The target was D,D-heptose 1,7-bisphosphate phosphatase from Gammaproteobacteria.

Target sequence: MTQTTKLIILDRDGVINLDSDDYIKSPEEWIAIQSSLKAVAILNRAGYKVGVATNQSGISRGYFDEVTLAMMHKKMEMELARVGAHIDALEYCSDHPDQPGPNRKPNPGMPNKLIEMFEANPAQTWFVGDSLSDIKCAINAGCKPVLVLTGKGQRTLEKGGLPQNLPIYDNLKSFVDENIAID

Starting antibody Fv, with heavy and light chains each numbered sequentially: VH: QVQLVQSGAEVKKPGSSVKVSCKASGGTFSKSTFSWVRQAPGQGLEYLGWILVKYGVEKYNEKFKGRVTITADKSTSTAYMELSSLRSEDTAVYYCARTEGSVIQLGGTLEYWGQGTMVTVSS VL: DVVMTQSPLSLPVTLGQPASISCRSSQSLDQYLNKNSVYWFQQRPGQSPRRLIYKISNRDSGVPDRFSGSGSGTDFTLKISRVEAEDVGVYYCMQSLGFPLTFGQGTKLEIK

A model of the two together, with the target as the first chain:
Amino acid sequence: MTQTTKLIILDRDGVINLDSDDYIKSPEEWIAIQSSLKAVAILNRAGYKVGVATNQSGISRGYFDEVTLAMMHKKMEMELARVGAHIDALEYCSDHPDQPGPNRKPNPGMPNKLIEMFEANPAQTWFVGDSLSDIKCAINAGCKPVLVLTGKGQRTLEKGGLPQNLPIYDNLKSFVDENIAID
Amino acid sequence: QVQLVQSGAEVKKPGSSVKVSCKASGGTFSKSTFSWVRQAPGQGLEYLGWILVKYGVEKYNEKFKGRVTITADKSTSTAYMELSSLRSEDTAVYYCARTEGSVIQLGGTLEYWGQGTMVTVSS
Amino acid sequence: DVVMTQSPLSLPVTLGQPASISCRSSQSLDQYLNKNSVYWFQQRPGQSPRRLIYKISNRDSGVPDRFSGSGSGTDFTLKISRVEAEDVGVYYCMQSLGFPLTFGQGTKLEIK
């Protein structure tokens, strides 16, 4: 029998770092949610592979380039390392929302790639996001969606259109503390 | 030890409003969902709406469109339901219900119930 | 709205005998995310409702083990293995699949 890897998929903006309505366009604008960094450390210690799936239309809009995005992700790696944490894989999609491809959330291209990469069972894989597109993306990938109320989460809750029994938590740390056992 | 104590019975004229209170003790008020349900005499249960106290997010059964308002006061640990433009068919026992836990369930799961408040609408 | 239909609406039962209450939803509650969307309530005469069963089959604290819940898809059942005098009252199923939350019509359990 094949053992399945424990995988969790996280949105970046509003889950790992503070969100912005004006896009996050540089490393200086990327600001960690400190409790989320600690949550990733717990996930690592619990034996989870941690994947990131993020829409980054700021590239197709011309606000920044892939070099700048890589610099932001380097800062993220450094901030995680300070608390003994790491991300195992990151997928981003630069598509403009007017011309979405299969990788732009809510389309499931990014989580499907992460699931395949780690040979995970999608039905056992959590997908944590702050927006309706994250929730739909999780459903489209056959994953277990979770809404956090950081970032756009409160706005998402107020707008509605969410599955009625969707798990909802104040932040990533609250979800991890409740649902993730450490050996 | 979670307890919900509701305000007393009320008699109202058609066209007026009623505001029912639900005083909570035990648990953590700010992390709770409060839901309101009514029961007309000899009838079943009808869901009115809910509030997620921490964020002030509320949602209402569309059947009551614009007539129901649900609020919460953290300083007194009290939830409220106000029903306006009362009609004789609004005569019912009104219940508050409370849901606890770190996971939030939309609409609540009606874990703890108040004693009910009879509202009678008659001319 | 999701409609919940209970059967029977009136259930006379002899003390010590089993009782079974059916609840059928107007749409499937088996969707992965919507799993565990059914709750059961008891309302004794003159009292507030009391939650008995949460998430299809889990008994609340203090609920006797003669009560059990089961079901999937559109069909859900509350069973009482041996009816006692204190079980008299009205039983409601509720769904949390869709908003608003909706209840069945109620099943009045009486002792013959």

All structures and outcomes described here were computed predictions of the interface, not measurements.

The first mutant changed heavy glycine 107 to tyrosine and light leucine 33 to phenylalanine. The glycine had grazed target Gln164, and the leucine had rested on target Pro145 and Pro163. Predicted binding was greatly reduced, so the starting design remained the current lead. No reliable pose emerged, perhaps because one or both rings lacked room.

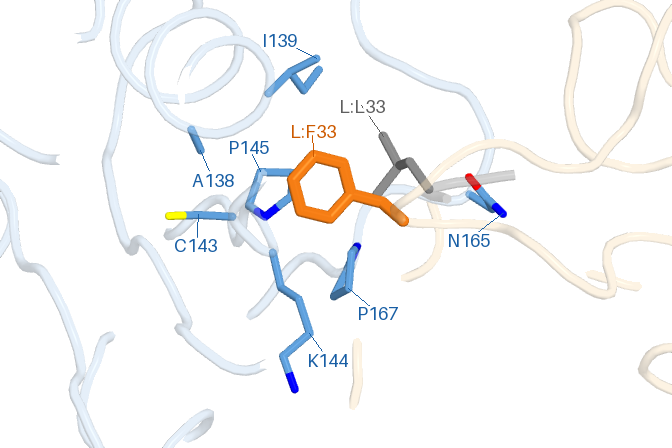
Light leucine 33 to phenylalanine, overlaid on the earlier pose near target Ile139 and Pro145, with the old side chain gray, the new one orange and target residues blue. Only one of the repeated predictions is pictured each time, with dashes for its possible hydrogen bonds; the description keeps to bonds found in a majority of the models.

Next came heavy leucine 52 to isoleucine and heavy tyrosine 55 to phenylalanine. The leucine had brushed target Leu157, while the tyrosine had lain against target Leu149 and Gln154 and hydrogen-bonded to Asp170. The pair came out far behind in the prediction and was dropped. Its placement was uncertain, but losing the hydroxyl that bonded to the aspartate was a plausible cause.

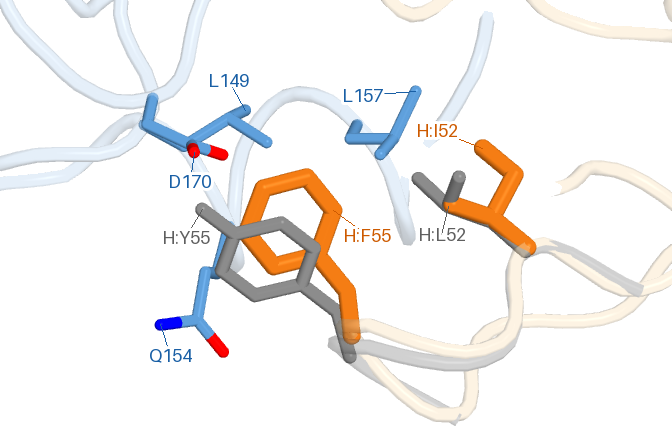
Heavy leucine 52 to isoleucine and tyrosine 55 to phenylalanine, overlaid on the earlier pose near target Leu157 and Asp170.

Heavy serine 102 to arginine was paired with heavy isoleucine 104 to valine. The serine had hydrogen-bonded to target Glu178, and the isoleucine had met target Ile168 through both packing and a backbone hydrogen bond. This mutant badly underperformed in silico and was discarded. Without a dependable structure, neither replacement could be singled out.

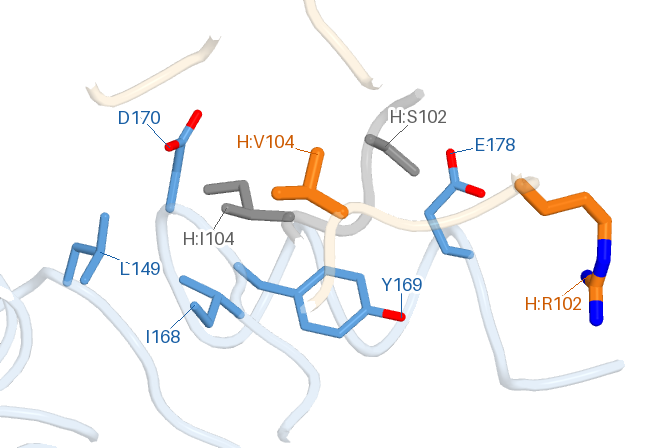
Heavy serine 102 to arginine and isoleucine 104 to valine, beside target Ile168 and Glu178.

Heavy leucine 106 to valine was tested alone. The leucine had leaned on target Gln164 and Ile168, with a backbone hydrogen bond to the former. The replacement was predicted to be very harmful and was not kept. No clear pose resulted; in these surroundings, the shorter side chain may have lost that packing without compensation.

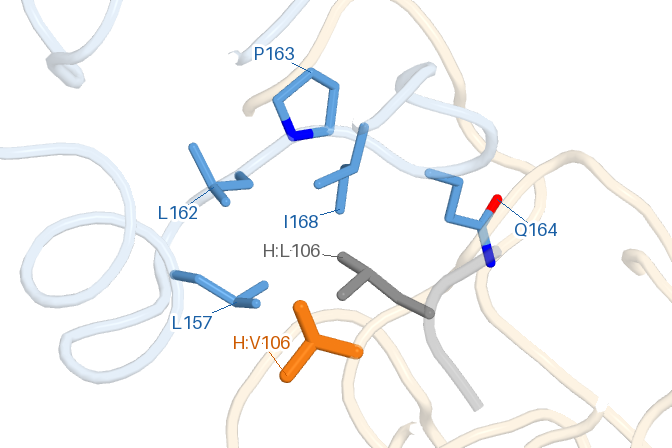
Heavy leucine 106 to valine, near target Gln164 and Ile168.

The next mutant combined heavy glutamine 105 to lysine, heavy leucine 106 to valine and light leucine 33 to asparagine. The glutamine had skimmed target Asn165; the heavy leucine had touched target Gln164 and Ile168, and the light leucine target Pro145 and Pro163. Predicted binding improved, and all three replacements entered the current lead.

The pose shifted. Heavy Val106 formed backbone-to-backbone hydrogen bonds with target Asn165 and Leu166 and nestled against Gln164, Leu166 and Ile168. Heavy Lys105 lay along target Asn165 and Leu166, while light Asn33 had no lasting contact. Heavy Tyr55 traded packing against target Gln154 for Leu157 and Ile168, and heavy Ser102 lost its bond to target Glu178. Since valine alone had fared poorly, one or both companions probably enabled the new backbone pairing.

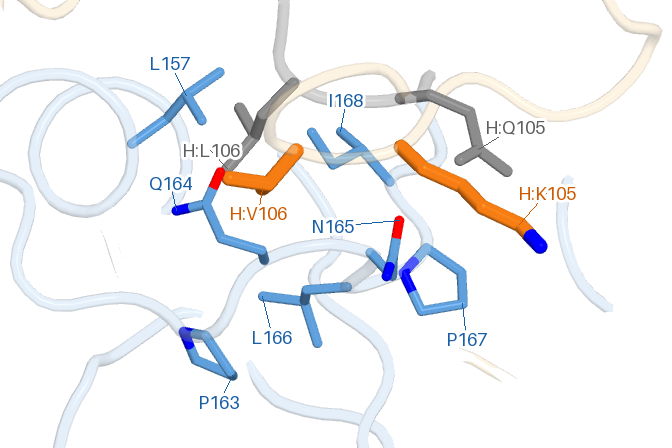
Heavy glutamine 105 to lysine and leucine 106 to valine, beside target Asn165, Leu166 and Ile168.

Heavy lysine 59 to arginine, heavy valine 103 to isoleucine and light leucine 101 to phenylalanine followed. On the target, the lysine had grazed Gly160 and Gly161, the valine had covered Pro167 and Tyr169, and the leucine had met Gln164. By the model, this mutant was much less likely to bind, and it was set aside. It could not be placed reliably; every replacement added bulk, so crowding was possible.

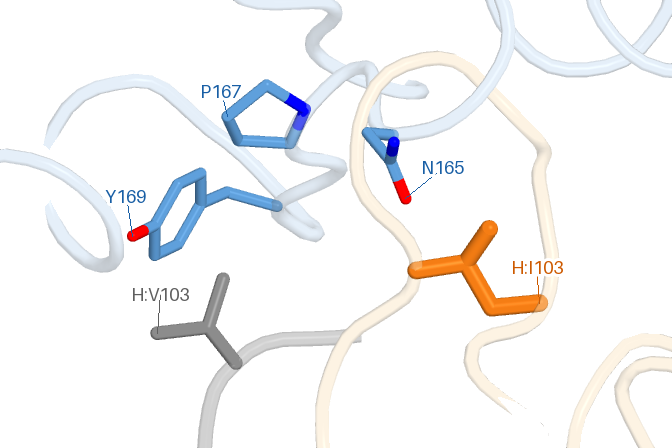
Heavy valine 103 to isoleucine, overlaid on the earlier pose near target Pro167 and Tyr169.

Another mutant changed heavy lysine 105 to tyrosine and heavy valine 106 to proline. Both old residues had engaged target Asn165 and Leu166, the valine through backbone hydrogen bonds. Predicted binding fell sharply, and the current lead stood. No trustworthy pose was found. Proline lacks a backbone NH and may have broken the pairing, though the tyrosine could also have contributed.

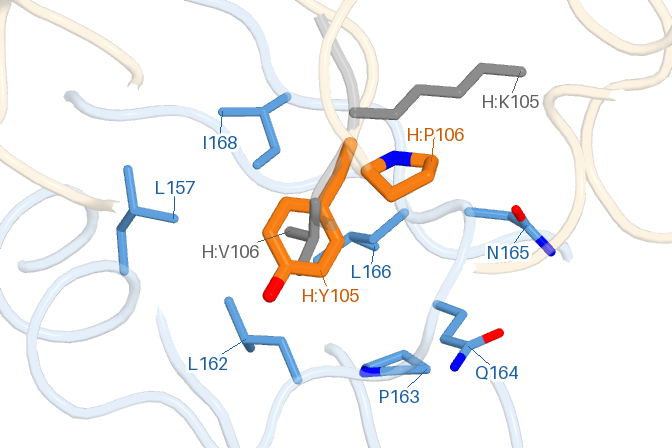
Heavy lysine 105 to tyrosine and valine 106 to proline, near target Asn165 and Leu166.

Heavy serine 102 to lysine came with light tyrosine 32 to phenylalanine. The serine had only just reached target Glu178, while the tyrosine had rested on target Ile139 and Pro163. The pair outperformed the current lead in silico and was carried forward. Heavy Lys102 still only brushed the glutamate, and light Phe32 packed against the isoleucine alone. Charge attraction or a more hydrophobic ring may have helped, but the contacts showed no clear gain.

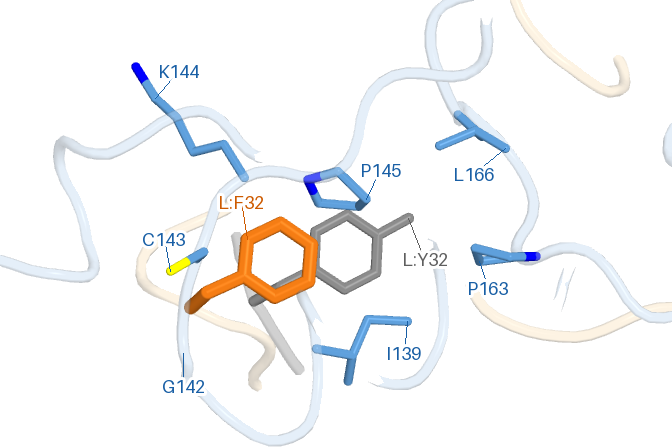
Light tyrosine 32 to phenylalanine, near target Ile139, Pro145 and Pro163.

Heavy valine 106 to leucine was then combined with light phenylalanine 32 to tryptophan. The valine had sat among target Leu162, Gln164, Leu166 and Ile168, and the phenylalanine against target Ile139. This mutant came out behind in the prediction and was dropped. Heavy Leu106 kept the backbone bonds but lost packing with target Gln164, while light Trp32 added target Pro145 and Pro163. Either larger side chain may have fitted less comfortably.

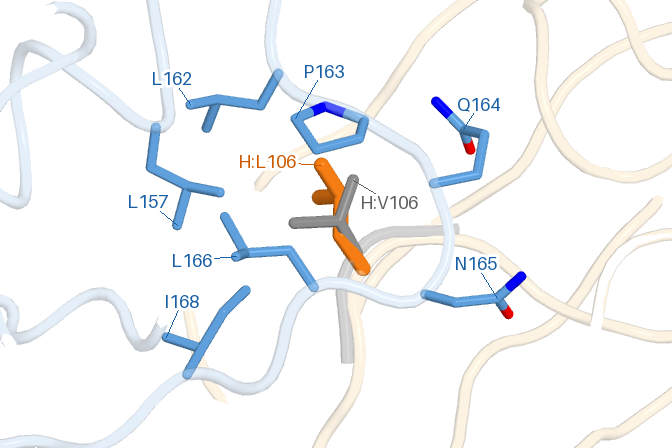
Heavy valine 106 to leucine, among target Leu162, Gln164, Leu166 and Ile168.

Light valine 38 to leucine altered a residue with no persistent target contact. The replacement was predicted to be helpful and joined the current lead. The leucine made no steady contact either, and light Asn36 stopped packing against target Asn165. The contacts did not explain the gain, which may have come from repositioning the light chain's first binding loop.

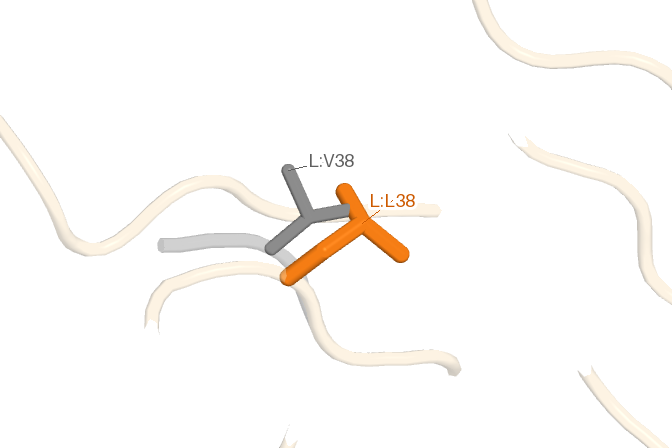
Light valine 38 to leucine, with no target residue near enough to draw.

The following mutant changed heavy valine 103 to tyrosine and light phenylalanine 32 to histidine. The valine had covered target Pro167 and Tyr169, and the phenylalanine by now spanned target Ile139, Pro145 and Pro163. Predicted binding was much reduced, and neither was kept. Heavy Tyr103 retained its partners, but light His32 gave up both prolines while hydrogen-bonding to the backbone of target Ile139. Heavy Tyr55, Lys102 and Lys105 each lost a contact. A polar ring may have suited the hydrophobic patch poorly, or the new tyrosine may have displaced its neighbors.

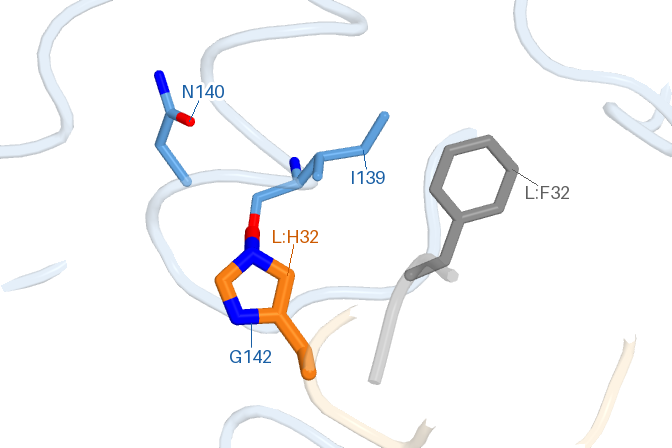
Light phenylalanine 32 to histidine near target Ile139, with the old binder overlaid on the new pose.

Heavy lysine 102 to tyrosine was tried with heavy valine 106 to tyrosine. The lysine had by then formed a salt bridge with target Glu178, and the valine still paired with target Asn165 and Leu166. The mutant severely underperformed in silico and was discarded. Its pose was unresolved; the lost charge and crowding at heavy position 106 were both plausible causes.

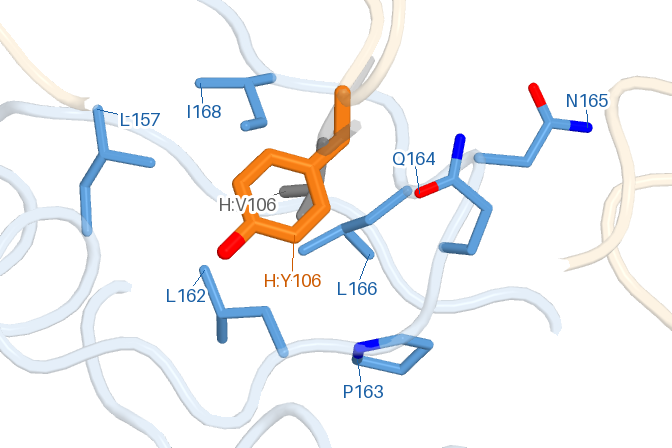
Heavy valine 106 to tyrosine, near target Leu162, Leu166 and Ile168.

Heavy tyrosine 55 to arginine accompanied heavy valine 106 to tryptophan. The tyrosine had contacted target Leu149, Leu157 and Ile168 and hydrogen-bonded to Gln154 and Asp170; the valine had occupied its site beside target Leu166. The pair was predicted to be strongly harmful, leaving the current lead in place. No credible pose emerged. Arginine may have matched the hydrophobic surface poorly, or tryptophan may have been too large.

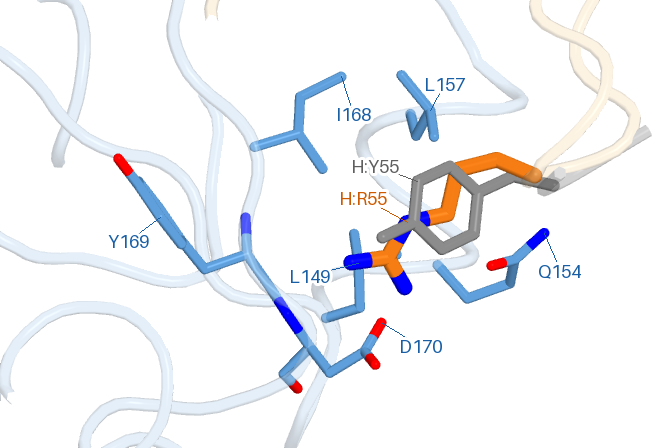
Heavy tyrosine 55 to arginine, overlaid on the earlier pose near target Leu149, Leu157 and Asp170.

Then came heavy lysine 105 to asparagine and light asparagine 33 to lysine. The old lysine had lain along target Asn165 and Leu166, and the old asparagine had grazed target Cys143. The model made this mutant far less likely to bind, and it was dropped. Its placement was unreliable. Shortening heavy position 105 may have cost packing, or light Lys33 may have been repelled by target Lys144.

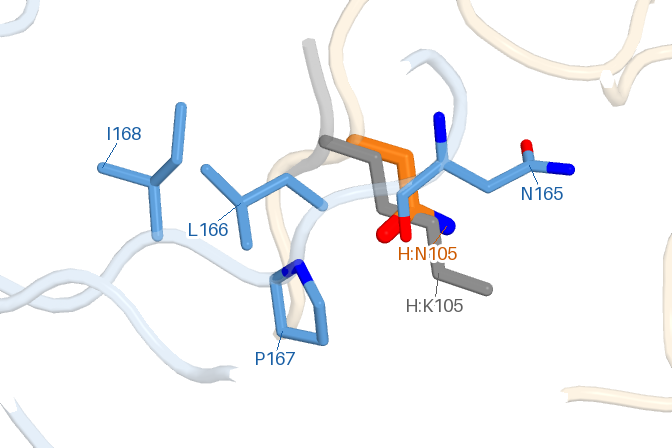
Heavy lysine 105 to asparagine, beside target Asn165 and Leu166.

Light aspartate 30 to valine was paired with light serine 37 to glutamine. The aspartate had had no stable target partner, and the serine had only skimmed target Asn165. The mutant came out ahead in the prediction and became the current lead. Light Gln37 packed against target Asn165, while light Val30 had no steady contact. Hydrogen bonds from heavy Tyr55 to target Gln154 and light Ser96 to target Asn165 were lost, although a backbone bond linked the latter pair. Glutamine's longer reach may have helped, but it was not tested alone.

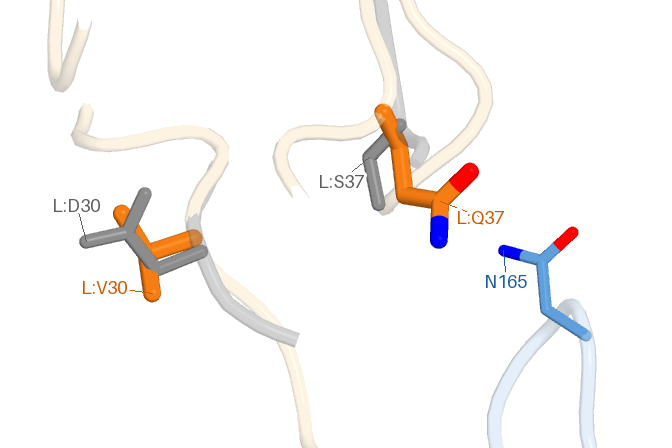
Light aspartate 30 to valine and serine 37 to glutamine, with target Asn165.

That mutant was the best overall, far ahead of the starting design in the prediction. It carried heavy Lys102, Lys105 and Val106, and light Val30, Phe32, Asn33, Gln37 and Leu38.

Final sequence: VH: QVQLVQSGAEVKKPGSSVKVSCKASGGTFSKSTFSWVRQAPGQGLEYLGWILVKYGVEKYNEKFKGRVTITADKSTSTAYMELSSLRSEDTAVYYCARTEGKVIKVGGTLEYWGQGTMVTVSS VL: DVVMTQSPLSLPVTLGQPASISCRSSQSLVQFNNKNQLYWFQQRPGQSPRRLIYKISNRDSGVPDRFSGSGSGTDFTLKISRVEAEDVGVYYCMQSLGFPLTFGQGTKLEIK

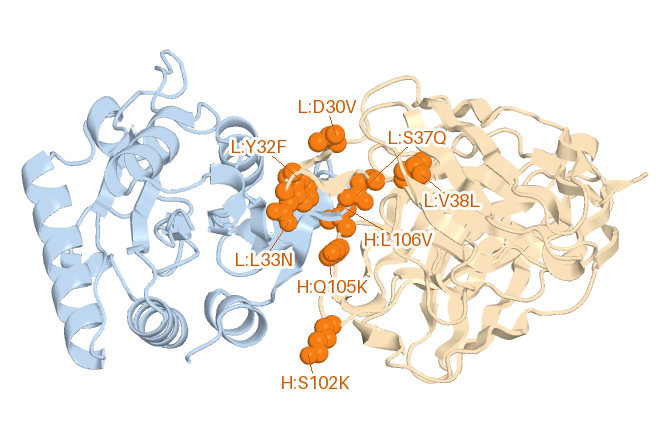
The final complex, with the target pale blue, the binder pale orange and side chains that differ from the start as orange spheres.

The predictions favored backbone pairing of heavy Ile104 and Val106 with target Ile168, Asn165 and Leu166. Around that core, they favored compact valines at heavy 103 and 106, a long side chain at heavy 105 and lysine at heavy 102 near target Glu178. Valine at heavy 106 succeeded only with accompanying replacements. On one flank, heavy Tyr55 supplied a ring for target Leu149 and Leu157 and joined heavy Lys54 in engaging target Asp170. On the other, hydrophobic light Phe32 covered target Ile139, Pro145 and Pro163, while polar light Gln31 and Gln37 met target Asn165. The predictions disfavored proline or aromatics at heavy 106, added bulk at heavy 103, replacing heavy Tyr55 or Lys105, and histidine or tryptophan at light 32, though each of these warnings came from mutants with more than one replacement.